Side-Chain Swaps in a Nanobody Against a Family 88 Glycosyl Hydrolase

The target is a bacterial protein of glycosyl hydrolase family 88, possibly a single domain of it.

Target sequence: MIGALQMQAYRATGDEIYLTRAARTAAAYIERLQQPNGLFHHGPDAPFYWGRGNGWVAAGLAEIIDGLPEDNEYYDEVVRGYQRMMQALLEYQAEDGMWRQLIDYPDAWKETSGTAMFGYAMAAGINNGLLDEHLYGPAVEKAWTALQGYIEEDGRLSAVCVGTGQSLDENYYLERPTVTGDLHGQAPLLWFASELLSAD
Starting nanobody sequence: QVQLAETGGGLVQPGGARTLSCAASESIFKTYWIGWYRQAPGKPRELVAEISSGGVLFYGDSLKGRFTISRDNAANTVNLQMNNLAPEDTALYYCNAWLDTGERLEDYWGQGTQVTVSS

Predicted structure:
Amino acid sequence: MIGALQMQAYRATGDEIYLTRAARTAAAYIERLQQPNGLFHHGPDAPFYWGRGNGWVAAGLAEIIDGLPEDNEYYDEVVRGYQRMMQALLEYQAEDGMWRQLIDYPDAWKETSGTAMFGYAMAAGINNGLLDEHLYGPAVEKAWTALQGYIEEDGRLSAVCVGTGQSLDENYYLERPTVTGDLHGQAPLLWFASELLSAD
Amino acid sequence: QVQLAETGGGLVQPGGARTLSCAASESIFKTYWIGWYRQAPGKPRELVAEISSGGVLFYGDSLKGRFTISRDNAANTVNLQMNNLAPEDTALYYCNAWLDTGERLEDYWGQGTQVTVSS
């Protein structure tokens, strides 16, 4: 979640160093890692669109934009990068509403922590007036509905990718094990639910 | 505790040059953003320049072109070369190291080193 703690520090202290750092580093992520299709490489040496890695970018950009003044020098770049990413996510959403472990691999397995973060980021953009509700609303609804099938009776979310480093080997990502109830899935599931409840 | 050692401050004539150096432990140097902020009397602390462990650079708006930040991997130092100094550059210069993992935020400050540009 790029920049989220910096934004929290800004809100808690009023110190503009943290606001500026959040915006500056988000802009650097966009400049270095965002590809022409709107998605982000996992790293400079990891040219894959890993689901949770992109989820952290999506959620982080949504958080930064929520607190970033429109007259900030980075506002336009960050908002454009966010909107390009949301449009890409719309194109890569599976028919069932999920996103995949490698977002652009049609045969990759569906991963829930990234899906929850993408749903959260889209819902936040709708609520902030940055995304067209008629275009993105159905995608958000499909994602939330699909995630329900992954919630076990005890509330734990299944199909969460384990902790993942960077690799040049696509099979490293495709073959990662899953965990049920991992905080990397539980937290964004709650963020998504909370954002859906925030009708304003 | 994190220790950031600033050196290179002092008195300089207008138009002069000076290099500030910030030494950090190897673990800080390899993982943190390290850079320089400054604070003139009565003004808020402002970014001068910072560099990530991966070499990403940022400069303060009013300082671009006159100041250069660099890493010295052998010495574990981050250096600020300041050229064409003016009285407006007089300030207390702080080394800063920060890391944001998304799960924790670390933010450390040196004691500061004074640069004074005589008019």
């Amino acid at each position: 979640m790029i920049g989220a703690l910096q934004m929290q520090a800004y809100r808690a202290t009023g110190d503009e160093i943290y606001l500026t750092r959040a915006a500056r580093t988000a802009a650097a992520y966009i400049e270095r890692l965002q590809q022409p299709n709107g998605l982000f490489h996992h790293g400079p040496d990891a040219p894959f669109y890993w689901g949770r890695g992109n989820g952290w970018v999506a959620a982080g950009l949504a958080e930064i934009i929520d607190g970033l003044p429109e007259d900030n020098e980075y506002y336009d770049e960050v908002v454009r990068g966010y909107q390009r990413m949301m449009q890409a996510l719309l194109e890569y959403q599976a028919e069932d509403g999920m996103w995949r472990q490698l977002i652009d691999y049609p045969d990759a397995w569906k991963e829930t922590s990234g899906t929850a973060m993408f749903g959260y980021a889209m819902a936040a953009g709708i609520n902030n007036g940055l995304l067209d509700e008629h275009l993105y609303g159905p995608a958000v609804e499909k994602a939330w509905t699909a995630l329900q099938g992954y919630i076990e009776e005890d509330g734990r979310l299944s199909a969460v990718c384990v902790g993942t480093g960077q690799s040049l080997d696509e099979n490293y990502y495709l073959e990662r094990p899953t965990v049920t109830g991992d905080l990397h899935g539980q937290a964004p599931l709650l963020w998504f639910a909370s954002e859906l409840l925030s009708a304003d | 505790q994190v220790q950031l050692a600033e050196t290179g401050g002092g008195l300089v004539q207008p138009g002069g040059a000076r290099t500030l150096s910030c030494a950090a432990s190897e673990s800080i140097f390899k993982t943190y953003w390290i850079g320089w902020y400054r604070q003139a009397p009565g003004k808020p602390r402002e970014l001068v320049a910072e560099i990530s462990s991966g070499g990403v650079l940022f400069y303060g708006d009013s300082l671009k072109g006159r100041f250069t930040i660099s890493r010295d991997n052998a010495a574990n130092t981050v250096n600020l070369q300041m050229n064409n100094l003016a009285p407006e550059d007089t300030a207390l210069y702080y080394c800063n190291a920060w890391l944001d993992t998304g799960e924790r935020l670390e933010d450390y400050w040196g004691q500061g080193t004074q640069v004074t540009v005589s008019s």

Nothing here was tested in the laboratory: the structures and every effect on binding are a model's predictions. Residues are numbered sequentially along each chain as shown.

1. What happens when Phe58, in CDR2 of the binder, becomes methionine (F58M)? The variant is predicted to bind about as well as the reference, meaning the best design so far, so the starting design keeps that role. In the reference, Phe58 lies against the target's Arg24 and Ala28. Met58 keeps Arg24 but loses Ala28. Around it, the binder's Trp33 and Trp98 let go of the target's Thr25 and Val56 leaves Arg32, while the binder's Arg45 forms a salt bridge with the target's Asp15. Methionine is also non-polar and fairly large, which may be why the swap is tolerated.

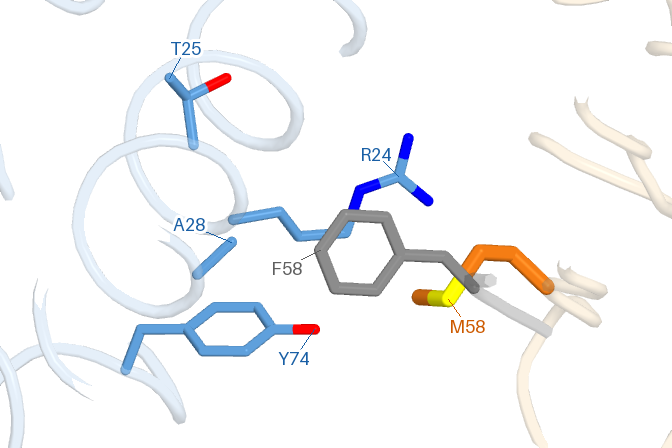
Close-up of F58M, with the old side chain in gray, the new one in orange and the target's Arg24, Thr25, Ala28 and Tyr74 in blue. Here and below, any dashes link polar atoms that lie close in one sampled model; the text follows the consensus of the predictions, so the two can differ.

2. Does it matter if Glu103, in CDR3, is shortened to aspartate (E103D)? Hardly: predicted binding stays about level, and the reference is unchanged. Glu103 sits at the edge of the interface, lightly touching the target's Leu5 and His184. Asp103 still grazes Leu5 but no longer reaches His184. The swap keeps the negative charge and removes only a little length, so a small effect is what one would expect from so marginal a contact.

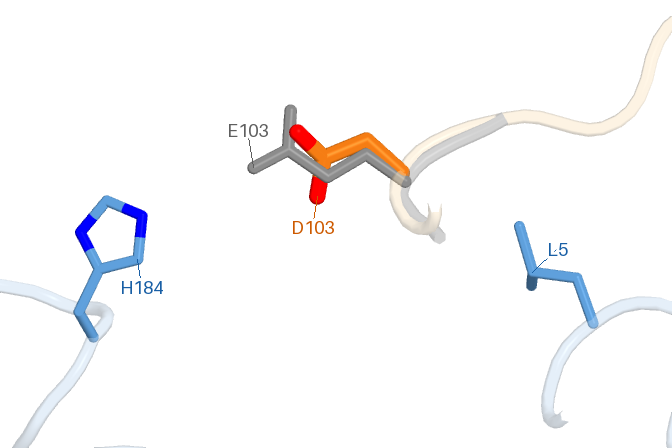
Close-up of E103D, with the target's Leu5 and His184.

3. What if three CDR3 residues change together: Leu99 to arginine, Glu103 to alanine and Arg104 to valine (L99R, E103A, R104V)? This variant is predicted to impair binding, and the reference stays. The contacts offer little explanation. Residue 99 has no steady contact with the target before or after. Ala103 keeps a faint touch on Leu5 and loses the one on His184, and Val104 grazes Leu5 much as Arg104 did. The swaps do rearrange charge along the loop, which may matter, but nothing here separates one from another.

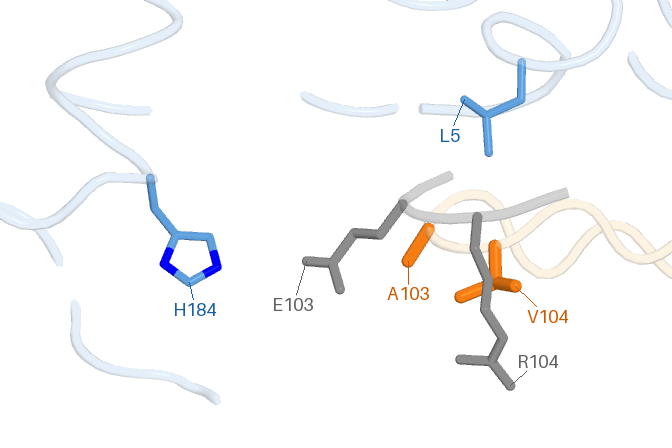
Close-up of E103A and R104V, with the target's Leu5 and His184.

4. How does the binder respond when two CDR2 residues change, Glu50 to leucine and Val56 to aspartate (E50L, V56D)? Predicted binding is severely impaired, and the reference holds. In the reference, Glu50 forms a salt bridge with the target's Arg24, and Val56 rests against Arg32. The model finds no dependable placement for the variant, so its new contacts cannot be read. Leucine has no charge to offer Arg24, a likely part of the loss. Asp56 would bring a negative charge near Arg32, which sounds favorable on paper, yet it does not rescue the pair.

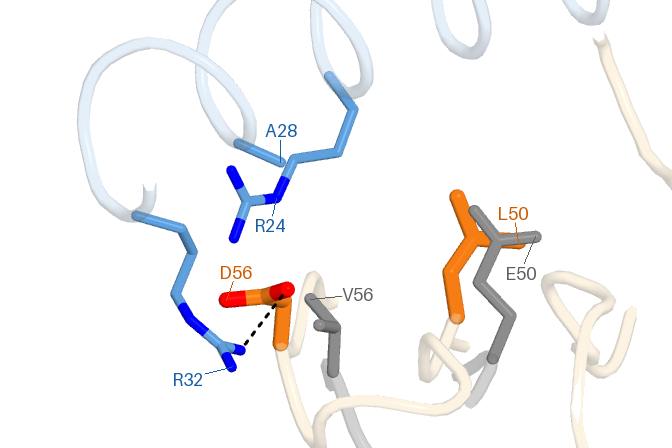
Close-up of V56D and E50L, with the target's Arg24, Ala28 and Arg32.

5. Can two side chains each be trimmed a little, Glu50 in CDR2 to aspartate and Leu105 in CDR3 to valine (E50D, L105V)? Together they are predicted to impair binding badly, and the reference remains. Glu50 pairs with the target's Arg24, while Leu105 nestles among Leu5, Gln6 and Tyr18. Once again the variant has no reliable modelled position. Both swaps preserve the chemical character and shorten the side chain, so lost reach is a reasonable suspect, though the pair cannot show at which position.

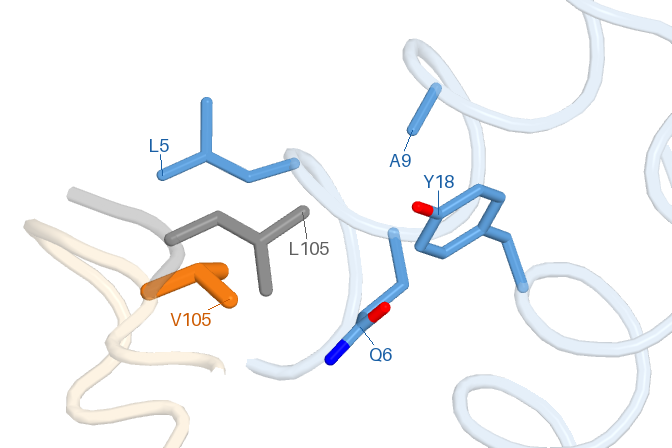
Close-up of L105V, with the target's Leu5, Gln6, Ala9 and Tyr18.

6. What do Glu50 to phenylalanine in CDR2, and Asp100 to asparagine with Arg104 to tryptophan in CDR3, do as a set (E50F, D100N, R104W)? Binding is predicted to be far weaker, so the reference does not move. Before the swaps, Glu50 holds its salt bridge to the target's Arg24, Asp100 skims Gly3, Leu5 and Gln6, and Arg104 lightly meets Leu5. The variant's own contacts are too uncertain to describe. Phe50 cannot form the salt bridge, which probably contributes, but two other swaps came with it and share the suspicion.

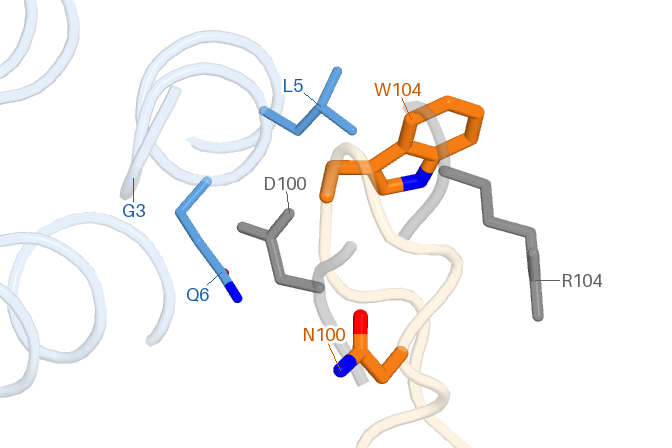
Close-up of R104W and D100N, with the variant laid onto the earlier design's pose and the target's Gly3, Leu5 and Gln6 drawn.

7. And if Phe58 in CDR2 becomes isoleucine instead (F58I)? Predicted binding is again about equal to the reference, which is kept. Ile58 touches the target's Arg24 and Ala28, as Phe58 does, and adds Thr25. Other contacts trade places: the binder's Glu50 loses its salt bridge with Arg24 and Asp107 its hydrogen bond to Tyr18, while Trp33 reaches Tyr29 and the side chain of Asp100 bonds to the backbone of Leu5. With methionine also tolerated here, a sizeable non-polar side chain seems to be enough, aromatic or not.

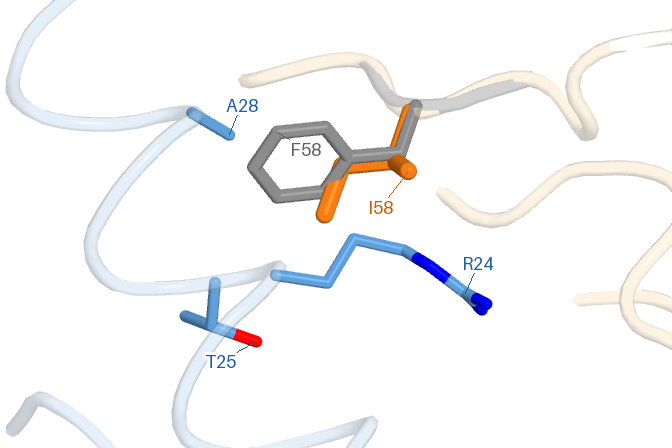
Close-up of F58I, with the old binder laid onto the new pose and the target's Arg24, Thr25 and Ala28 drawn.

8. What follows from replacing Asp107, in CDR3, with asparagine (D107N)? The swap is predicted to improve binding, and this variant becomes the new reference. Asp107 makes a salt bridge with the target's Arg21 and a hydrogen bond to Tyr18. Asn107 keeps only a hydrogen bond to Arg21, so judged locally it looks like a loss. Elsewhere, though, the binder's Trp33 now lies against Arg24 and Ala28, and Val56 also meets Ala28. Better non-polar contact there may outweigh the missing charge pair, although that is an inference.

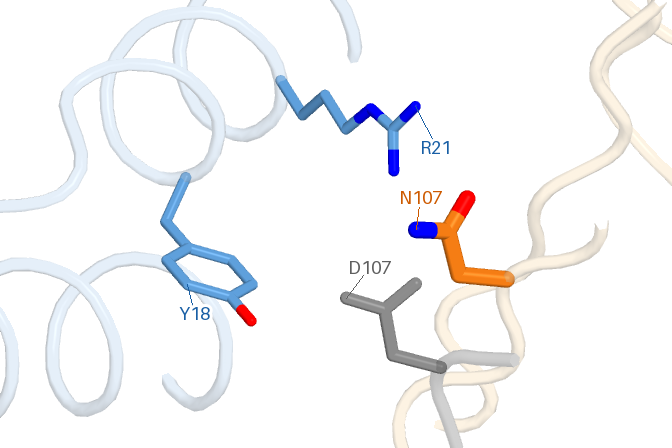
Close-up of D107N, with the target's Tyr18 and Arg21.

9. Starting from the Asn107 design, what do Val56 to arginine in CDR2 and Asp100 to glutamine in CDR3 bring (V56R, D100Q)? They are predicted to impair binding severely, and the reference stays put. Val56 now rests against the target's Ala28 and Glu31, and Asp100 against Gln6. An arginine near Glu31 might seem a promising charge match, but the model cannot place the variant with any certainty. The bulk and charge of Arg56 may not suit a spot where a small non-polar residue sat, while the part played by Gln100 is unknown.

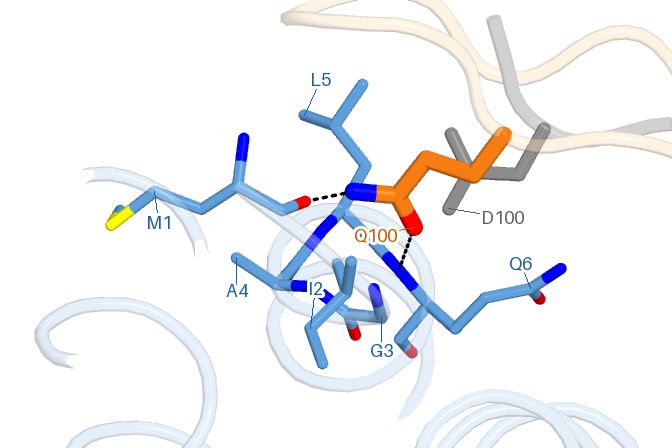
Close-up of D100Q, with the target's Met1, Ile2, Gly3, Ala4, Leu5 and Gln6.

10. What changes when Gly54 in CDR2 becomes threonine while, in CDR3, Leu99 becomes tyrosine and Glu103 becomes serine (G54T, L99Y, E103S)? Binding is predicted to improve, and all three swaps are carried into the new reference. The backbone of residue 54 keeps its hydrogen bond to the target's Arg32, and the threonine side chain now also rests on Arg32 and Pro44. Tyr99 has no steady contact, Ser103 still only skims Leu5, and Asp100 loses its contact with Gln6. Thr54 is the one swap with a visible gain, since glycine has no side chain to offer, but the set does not prove that it is responsible.

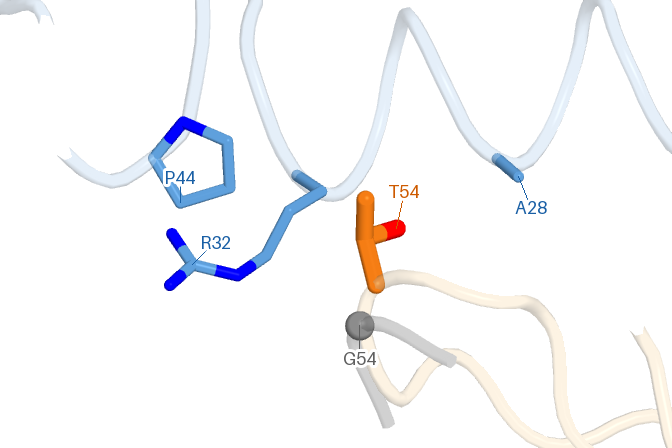
Close-up of G54T, with the target's Ala28, Arg32 and Pro44.

11. How do Val56 to tyrosine in CDR2 and Trp98 to glutamate in CDR3 fare (V56Y, W98E)? Predicted binding collapses, and the reference is retained. Val56 sits against the target's Ala28 and Glu31, and Trp98 lies against Arg21. Glu98 might be expected to attract Arg21 by charge, yet no trustworthy arrangement emerges for the variant. Losing the broad aromatic surface of Trp98 is one plausible cause, and the larger Tyr56 is another.

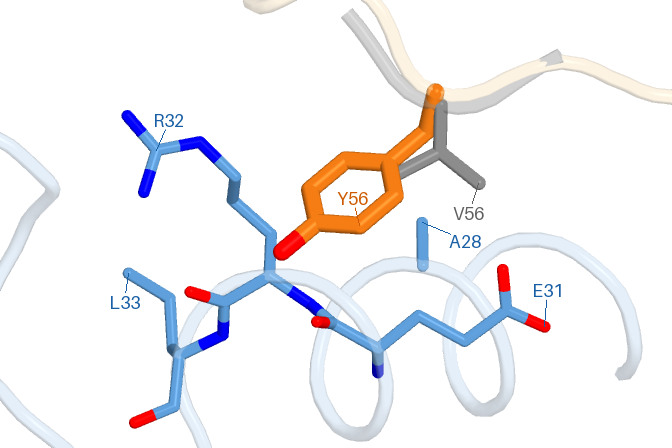
Close-up of V56Y, with the variant laid onto the earlier design's pose and the target's Ala28, Glu31, Arg32 and Leu33 drawn.

12. In the current reference, what does returning Asn107 to aspartate do (N107D)? This single swap is predicted to impair binding severely, so Asn107 stays. Asp107 regains both the salt bridge with the target's Arg21 and the hydrogen bond to Tyr18. At the same time, the binder's Trp33 leaves Arg24 and Ala28, and the backbone of Thr54 loses its hydrogen bond to Arg32. As when asparagine first came in, the stronger local pairing goes with poorer contact elsewhere, which may be the cost, though the contacts do not fully account for so large a drop.

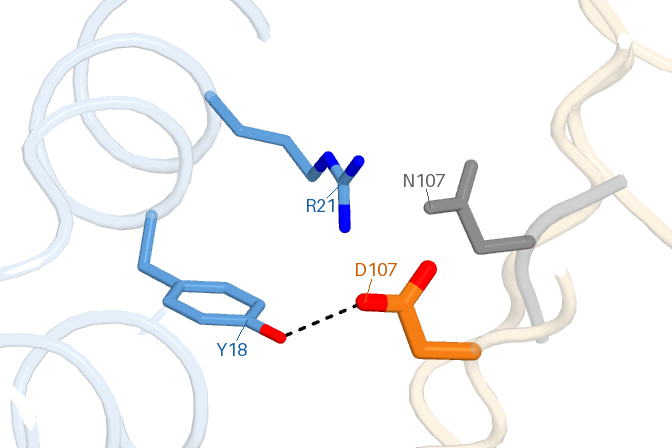
Close-up of N107D, with the target's Tyr18 and Arg21.

13. What if Ser103 becomes lysine and Leu105 becomes phenylalanine, both in CDR3 (S103K, L105F)? Together they are predicted to impair binding severely, leaving the reference as it was. Ser103 only grazes the target's Leu5, whereas Leu105 is well seated against Leu5, Gln6 and Tyr18. The variant's position is too uncertain to yield contacts. Phenylalanine is non-polar like leucine but bulkier, so it may fit poorly there; the long, charged Lys103 could equally be at fault.

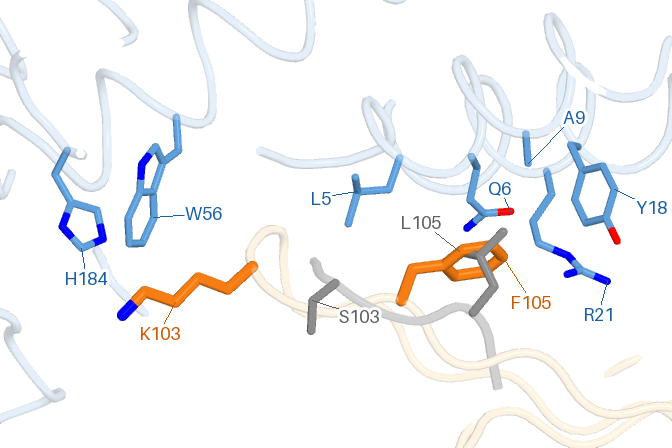
Close-up of L105F and S103K, with the target's Leu5, Gln6, Ala9, Tyr18, Arg21, Trp56 and His184.

14. What is the effect of Thr54 to glutamine in CDR2 with Ser103 to phenylalanine in CDR3 (T54Q, S103F)? A large loss of binding is predicted, and the reference stands. Thr54 touches the target's Arg32 and Pro44 and bonds to Arg32 through its backbone, while Ser103 makes only slight contact with Leu5. No firm pose is available for comparison. Both new side chains are considerably larger than the old ones, so crowding is possible, but the two positions cannot be told apart.

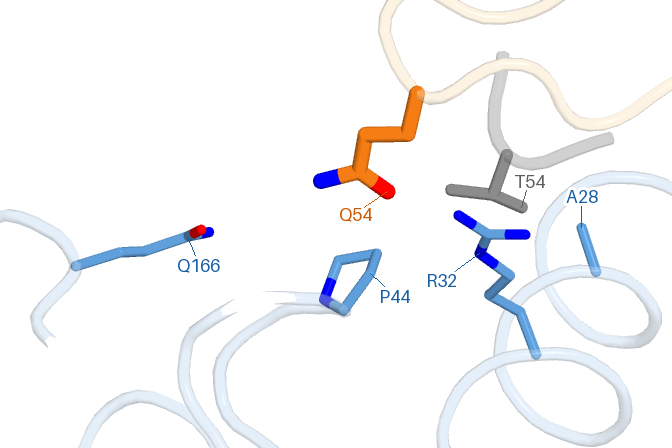
Close-up of T54Q, with the target's Ala28, Arg32, Pro44 and Gln166.

15. What comes of changing two CDR1 residues, Thr31 to aspartate and Ile34 to valine (T31D, I34V)? The pair is predicted to improve binding, and both swaps join the reference. Neither position has a steady contact with the target, before or after, so the contacts do not explain the gain. An indirect effect through the binder's own loops is conceivable, but nothing here demonstrates it.

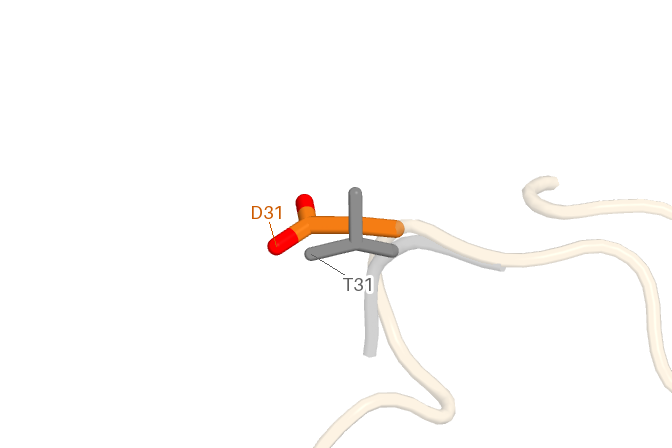
Close-up of T31D, with no target residue close enough to be drawn.

This last variant is the best design overall. It carries T31D, I34V, G54T, L99Y, E103S and D107N, and its predicted binding is far better than that of the starting nanobody.

Final nanobody sequence: QVQLAETGGGLVQPGGARTLSCAASESIFKDYWVGWYRQAPGKPRELVAEISSTGVLFYGDSLKGRFTISRDNAANTVNLQMNNLAPEDTALYYCNAWYDTGSRLENYWGQGTQVTVSS

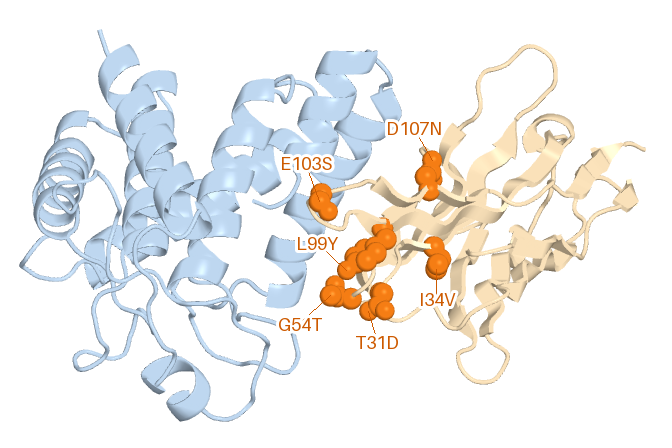
The whole final complex, with the target in pale blue, the binder in pale orange and the side chains that differ from the start shown as orange spheres.

What this target wants from a binder

The predictions favor a binder that covers the target's arginine-rich helical surface with non-polar and aromatic side chains, plus a few well-placed polar ones. In the final model, Trp33 lies over Arg24, Thr25 and Ala28, and Trp98 against Arg21. Trp98 is worth keeping, though its one replacement, glutamate, came with another swap.

Position 50 favors glutamate, which pairs with Arg24. Leucine, aspartate and phenylalanine all accompany large predicted losses, always alongside other swaps. Position 58 needs a sizeable non-polar side chain, and phenylalanine, methionine and isoleucine serve about equally. Position 56 seems to suit valine: aspartate, arginine and tyrosine each appear in failing combinations. Leucine looks best at 105, where both valine and phenylalanine coincide with failure, again never alone.

Position 107 gives the clearest lesson, because it was swapped alone in both directions: neutral asparagine is favored over aspartate, despite the salt bridge that aspartate makes. Threonine at 54 is promising, and glutamine there is doubtful. At 103, on the rim, glutamate and aspartate are equivalent and serine is acceptable, while lysine and phenylalanine are best avoided until tried alone.

The predictions therefore advise against judging a swap by charge matching alone, and against altering several contact positions at once. Gains can also come from residues that never touch the target, as at 31 and 34, for reasons the contacts do not reveal.